# Designing a minibinder against a DUF2383 domain-containing protein

The target is a DUF2383 domain-containing protein from Mycoplasmatota, and the sequence used here may be a single domain of it. The site is a largely hydrophobic helical surface, bordered by charged residues and a loop.

Target sequence: MAENKNALDELNKGCTIGIEAINSLMNKVNNHELKNTLEKLLKIYDKIEDKIHVQYNKYSGEEPHEIGSFEKVMTNYMSNMKTMMDHTDSKIVEVILQGINMGIIEGRKIINNKKIDKAVEKLLKEFIDDQEKIIEDLKKYL

Starting design, a 65-residue minibinder: MSLSLIAAGLAFALEVIVTFGLDDDDDDDDDTDEKITEIAKDFQKYFGDDVSDDDVDAAIELALQ

Predicted complex (target, then binder):
């Protein structure tokens, strides 16, 4: 069904955008344990994108279209990022938690409201579950 | 408004840029909404077929909360 391909396409593009948003902040993170936690989050996105490509190919025989050049957009706006804020790590975590929660909410709406195959539902649930675990790890850096 | 995972990702990127990427608080703070809209339109300019008008509108609305 078109809903399965649409859900996979949305998740893939959302993950790519999220990866680049997090990458734009990574070199400004001061706490090494926080940096490791964010690298775990990036690995979650990479893992789910790999599984999306496999599942998408089953419906279409093709690879999903990747969003291009988002890294360049983030680099353009973040090249002069200020580092003079007190509590930079805490503010970074606050913004990342907001982004993670938006993704969890929209992923849940797809599961609850769209007619998707069990394999696609399982991918969305895995994405959500992995992100909820990272939220718990991030709370201590607020 | 109908949200999507694409719109959620764009809103996240907008929040990052607005929080960390813009200049210090000066006269530009009065035009923060205009800057959010301008940045969101750059997303659409770069990504045309990959990002719908609805995705951009939803992302702006989320970022303005």
């Amino acid at each position: 069904m078109a809903e399965n391909k649409n859900a996979l396409d949305e998740l893939n593009k959302g993950c790519t955008i999220g990866i680049e948003a997090i990458n734009s902040l990574m070199n400004k993170v001061n706490n090494h344990e926080l940096k490791n936690t964010l690298e775990k989050l990036l690995k979650i996105y990479d893992k789910i994108e790999d599984k999306i490509h496999v599942q998408y190919n089953k419906y279409s025989g093709e690879e999903p279209h990747e969003i291009g050049s988002f890294e360049k957009v983030m680099t353009n706006y973040m090249s002069n990022m200020k580092t003079m804020m007190d509590h930079t790590d805490s503010k970074i975590v606050e913004v990342i938690l907001q982004g993670i929660n938006m993704g969890i909410i929209e992923g849940r709406k797809i599961i609850n409201n769209k007619k998707i195959d069990k394999a696609v539902e399982k991918l969305l649930k895995e994405f959500i579950d992995d992100q909820e675990k990272i939220i718990e790890d991030l709370k201590k850096y607020l | 408004m109908s949200l999507s995972l694409i719109a959620a990702g764009l809103a996240f990127a907008l929040e990052v840029i607005v929080t960390f990427g813009l200049d210090d608080d000066d006269d530009d703070d009065d035009d923060t909404d205009e800057k959010i809209t301008e940045i969101a339109k750059d997303f659409q300019k770069y990504f045309g077929d990959d990002v719908s008008d609805d995705d951009v509108d939803a992302a702006i609305e989320l970022a303005l909360q």

All structures and outcomes here are computed, and none has been confirmed by experiment. Each mutant is made from the incumbent, the best design so far, and compared with it. Replacements are always in the binder.

## 1. D50->N

Binder loop residue D50 forms a salt bridge with target K13 and a hydrogen bond with H65. Incorporating D50->N is predicted to boost affinity, and this mutant becomes the incumbent.

N50 gives up the salt bridge, but hydrogen-bonds through its backbone to target K13, bonds to the E66 backbone and touches I67. A neutral amide, which can donate hydrogen bonds, probably suits this loop better than a negative charge beside E66.

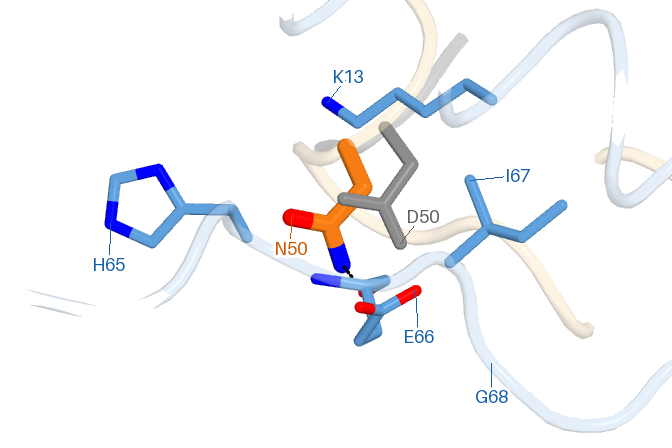
D50->N near target K13, H65, E66 and I67, with the old side chain gray, the new one orange and target residues blue. Dashes in these pictures mark polar contacts in a single prediction; the description keeps to bonds found in a majority of the models.

## 2. L5->F

In the binder's first helix, L5 lies against target L11, G103, E106 and I110, and its backbone hydrogen-bonds to E10. According to the prediction, L5->F makes the binder worse at holding the target, so L5 stays.

The ring reaches further, to target L124 and F127, but the backbone bond to E10 disappears. Its bulk may prevent the start of the helix from seating properly.

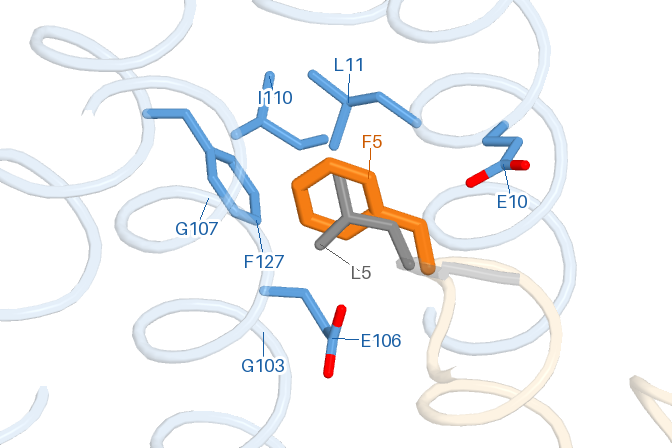
L5->F among target E10, L11, E106, I110 and F127.

## 3. Y46->G

Y46, in the binder's second helix, covers target S69, F70 and V73 and shares a backbone hydrogen bond with G68. In the modelled complex, Y46->G is an affinity-reducing change and is set aside.

Glycine makes only a backbone bond to target S69. The likely cost is the lost cover over F70 and V73, perhaps along with a less stable helix.

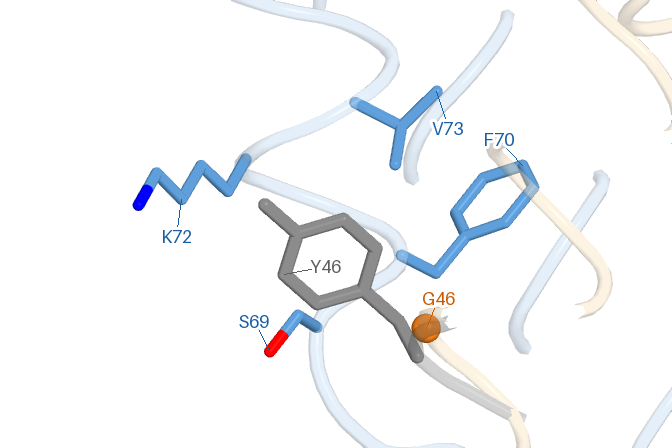
Y46->G beside target S69, F70 and V73.

## 4. F12->S and F47->L

Binder F12 sits in a pocket of target G18, A21, I22, V95, I96 and G99, while F47 touches target I17, I67 and F70. Incorporating F12->S and F47->L is expected to reduce affinity sharply, and neither is kept.

No reliable binding position emerges. A small polar serine would leave the hydrophobic pocket unfilled, a plausible cause, although this mutant cannot separate the two replacements.

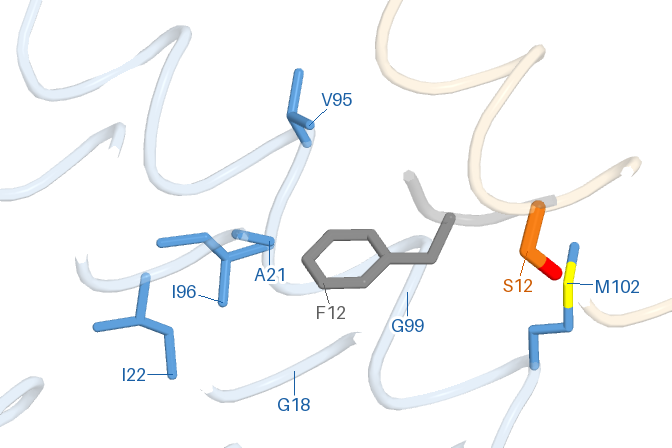
F12->S with target A21, I22, V95, I96 and G99.

## 5. F20->Q and Y46->T

Binder F20 nestles among target L25, M78, M81, M85, K91, I92 and V95, and Y46 covers F70 and V73. The prediction is that F20->Q with Y46->T makes the binder far worse at holding the target, so the incumbent stands.

How this mutant would dock is uncertain. Glutamine brings a polar amide to a greasy patch and threonine offers less surface than tyrosine, so either could contribute.

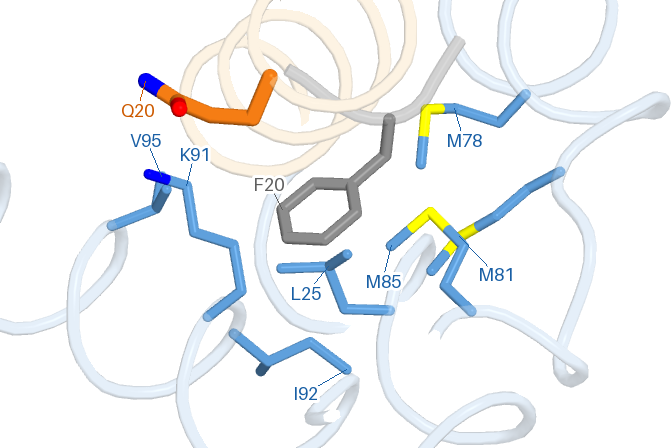
F20->Q, laid onto the earlier design's pose, near target L25, M78, M81, I92 and V95.

## 6. L5->M, L22->F and Y46->D

Binder L5 contacts target L11 and I110, loop residue L22 only grazes Y77, and Y46 rests on F70 and V73. For the modelled complex, combining L5->M, L22->F and Y46->D is affinity-reducing, and all are dropped.

M5 keeps the bond to target E10 but trades I110 for F127, and F22 finds no lasting partner. D46 touches only V73. Its charge probably suits that nonpolar spot poorly, though its share of the loss is unknown.

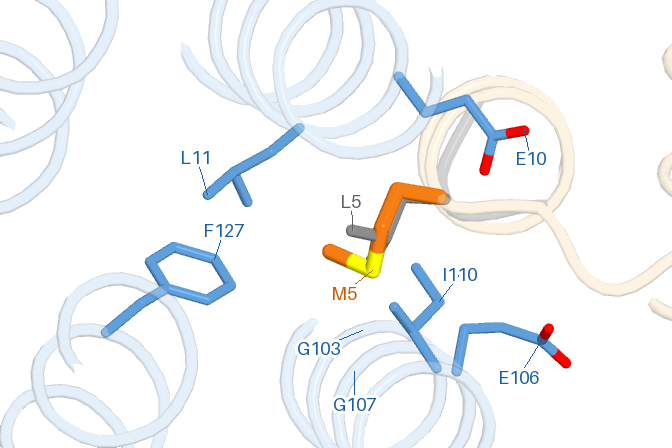
L5->M among target E10, L11, I110 and F127.

## 7. L62->R

L62, in the binder's third helix, has no consistent target contact in the incumbent. Incorporating L62->R is predicted to leave affinity about the same, and L62 is retained.

Arginine reaches target M102 but forms no salt bridge. The position appears too peripheral for that contact to matter much.

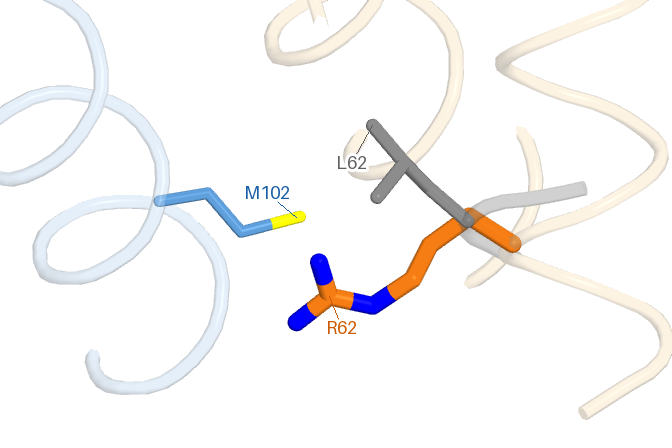
L62->R beside target M102.

## 8. T19->N and F47->L

Binder T19 touches target K91 and V95, and F47 meets target I17, I67 and F70. According to the prediction, T19->N with F47->L leaves the binder no better or worse at holding the target, so the incumbent is unchanged.

N19 adds a hydrogen bond to target K91, while L47 keeps I67 and F70 but loses I17. Both may be tolerated, or their effects may cancel. This tolerance points toward F12->S as the main problem in mutant 4.

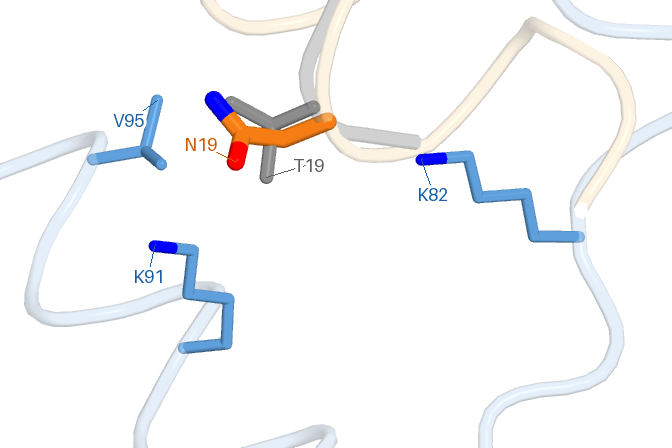
T19->N near target K82, K91 and V95.

## 9. V16->L and F20->M

Binder V16 touches target L25 and M78, which also line the patch around F20. In the modelled complex, V16->L with F20->M is a strongly affinity-reducing change and is not adopted.

The mutant has no dependable docked arrangement, even though both residues remain hydrophobic. Shape may therefore matter: leucine could crowd the shared patch, or flexible methionine could be a poor substitute for a flat ring.

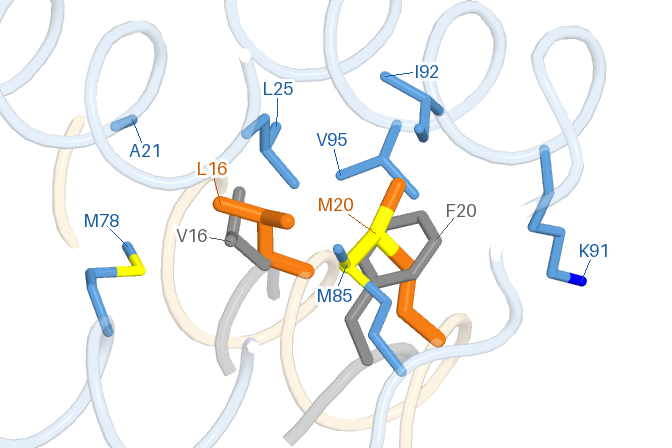
V16->L and F20->M with target L25, M78, I92 and V95.

## 10. A11->I and Y46->H

Binder A11 touches target M102, and Y46 lies over S69, F70 and V73. Incorporating A11->I and Y46->H is predicted to reduce affinity greatly, and both are discarded.

The binder's placement becomes uncertain, leaving no contacts to explain the result. Isoleucine may be too bulky beside target M102, or histidine too polar for F70 and V73.

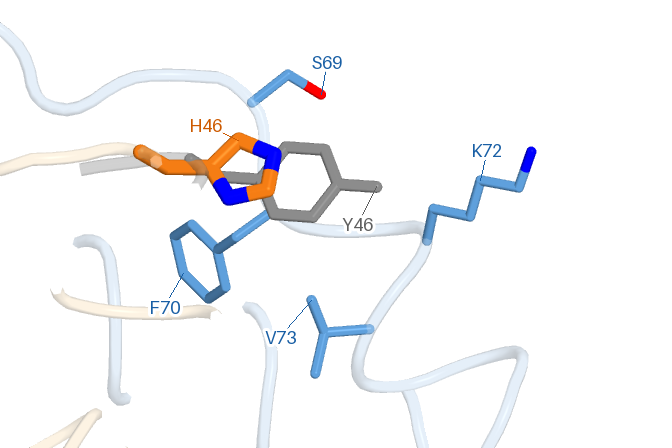
Y46->H, laid onto the earlier design's pose, near target S69, F70 and V73.

## 11. G9->N and F43->M

G9, in the binder's first helix, lightly brushes target G14 and I17, and F43 in the second contacts F70, V73 and M74. According to the prediction, G9->N with F43->M makes the binder better at holding the target. This mutant is the new incumbent.

N9 now rests against target G14 and I17, while M43 keeps F70 and V73 but releases M74. Binder A13 and V16 regain target F70 and M74, respectively. Asparagine may fill a gap and methionine may let the helices settle, but neither is tested alone.

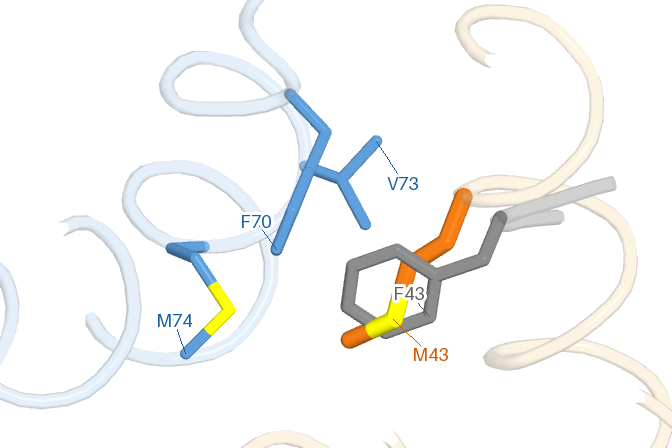
F43->M against target F70, V73 and M74.

## 12. S4->N, L5->F and I17->V

Binder S4 skims target E10 and E106, L5 bonds to E10 and touches I110, and binder I17 meets M74, Y77 and M78. For the modelled complex, combining S4->N, L5->F and I17->V is strongly affinity-reducing, and none is kept.

N4 remains marginal and V17 loses target M78. F5 again lacks the E10 backbone bond and here loses I110 too. Its result in mutant 2 makes it a likely contributor.

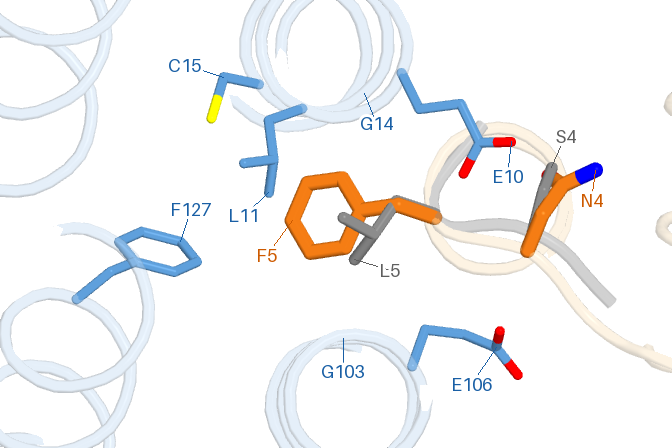
S4->N and L5->F near target E10, L11, G14, E106 and F127.

## 13. N9->V, G21->S and E38->I

Binder N9 contacts target G14 and I17, whereas G21 and E38 make only glancing contact around Y77. Incorporating N9->V, G21->S and E38->I is expected to reduce affinity severely, so the incumbent stays.

No convincing complex is predicted, and the cause is unresolved. Branched valine may fit poorly against the target helix, or losing G21 may strain the end of the binder's first helix.

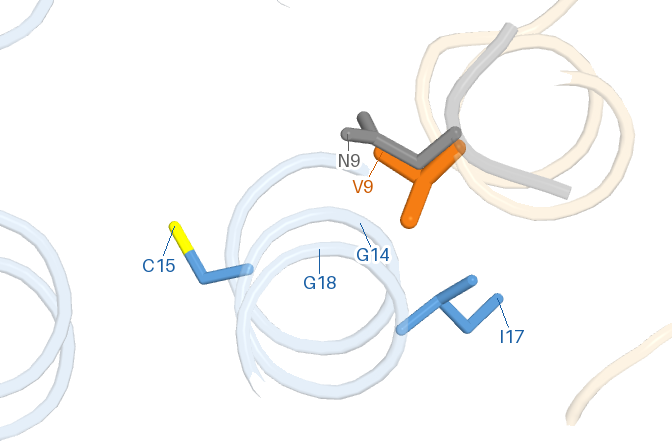
N9->V, laid onto the earlier design's pose, near target G14, I17 and G18.

## 14. L5->A and L10->G

Binder L5 fills the space by target L11 and I110, and L10 only just reaches target I17. The prediction is that L5->A with L10->G makes the binder much worse at holding the target, and both leucines remain.

The mutant cannot be placed reliably. Alanine would remove hydrophobic contact and glycine could loosen the helix, so both are plausible causes.

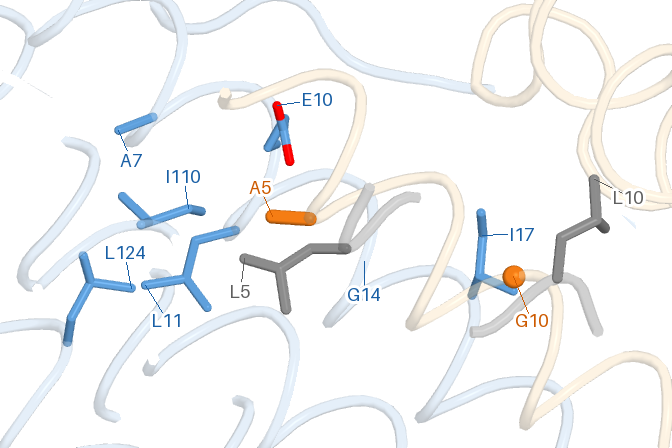
L5->A and L10->G, laid onto the earlier design's pose, near target L11, I17 and I110.

## 15. L5->I, I17->V and F47->L

Binder L5 touches target L11, G103 and I110, binder I17 meets M74, Y77 and M78, and F47 lies on I67 and F70. In the modelled complex, combining L5->I, I17->V and F47->L is affinity-enhancing, and this mutant becomes the incumbent.

I5 preserves the bond to target E10 and contact with L11 and I110, exchanging G103 for G107. V17 loses M78. L47 keeps its partners and takes over from Y46 the backbone bond to target G68, while binder V51 gains I67. Compact aliphatic side chains may allow a closer fit, but the gain belongs to the set.

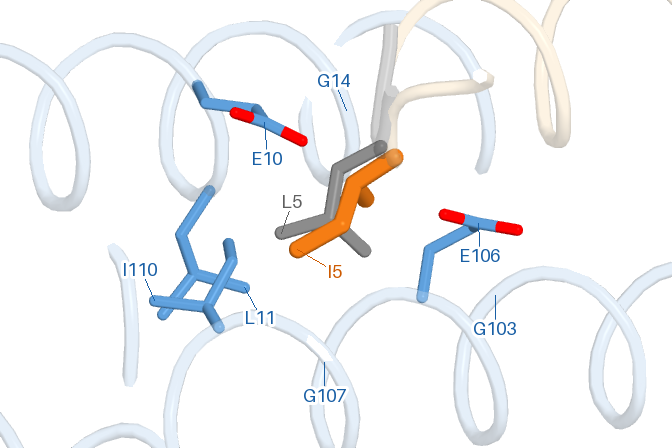
L5->I among target E10, L11, G107 and I110.

## 16. A13->T and E38->D

Binder A13 touches target F70, and E38 lies at the fringe of Y77. Incorporating A13->T and E38->D is predicted to have little effect on affinity, and neither is carried forward.

T13 adds target A21 and M74, while D38 stays marginal. There seems to be room for threonine, but its extra contacts bring no evident benefit in this pairing.

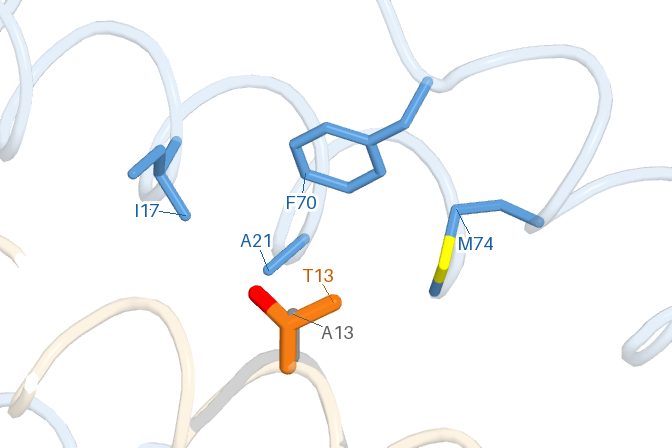
A13->T beside target A21, F70 and M74.

## 17. I5->Y, T19->N and Y46->A

Binder I5 contacts target L11, G107 and I110, T19 touches K91 and V95, and Y46 covers F70 and V73. According to the prediction, I5->Y, T19->N and Y46->A together make the binder worse at holding the target, so the incumbent stands.

Y5 keeps the bond to target E10 but shifts from I110 toward G14 and C15. N19 makes no hydrogen bond to K91 here, and A46 leaves F70 and V73 for S69. The changes at positions 5 and 46 both echo earlier losses and may share responsibility.

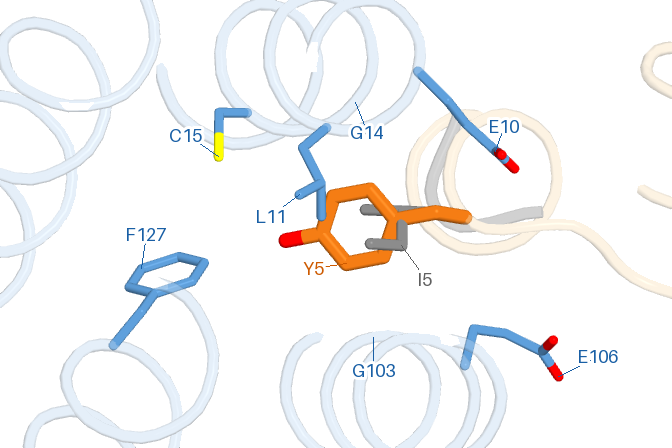
I5->Y among target E10, L11, G14, C15 and F127.

## The final design and what the target wants

Mutant 15 is the best overall, carrying L5->I, G9->N, I17->V, F43->M, F47->L and D50->N. It is predicted to bind far better than the starting design, with a confidently modelled interface.

Final sequence: MSLSIIAANLAFALEVVVTFGLDDDDDDDDDTDEKITEIAKDMQKYLGDNVSDDDVDAAIELALQ

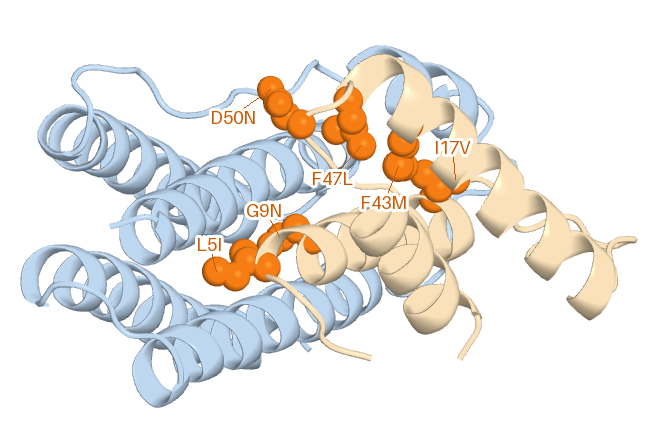
The final complex, with the target pale blue, the binder pale orange and side chains that differ from the start as orange spheres.

The predictions favor a hydrophobic face on the binder's first helix, with F12 in the pocket by target I22 and I96, and V16 and F20 against L25 and M78. Every mutant altering these residues loses its reliable pose, though each carries more than one replacement. Binder position 5 does best with leucine or isoleucine, reaching target L11 and I110 while keeping the backbone bond to E10. Asparagine at position 9 and valine at 17 fit as parts of improved combinations.

On the binder's second helix, the predictions favor Y46 over target F70 and V73, with methionine at 43 and leucine at 47 alongside. In the following loop, neutral N50 is preferred to aspartate, the only gain traced to a single replacement.

The predictions argue against aromatic rings at binder position 5, smaller or more polar residues at 12, 20 and 46, and trimming the first helix to alanine and glycine at 5 and 10. Added contacts at 13, 19 and 62 bring no clear predicted gain.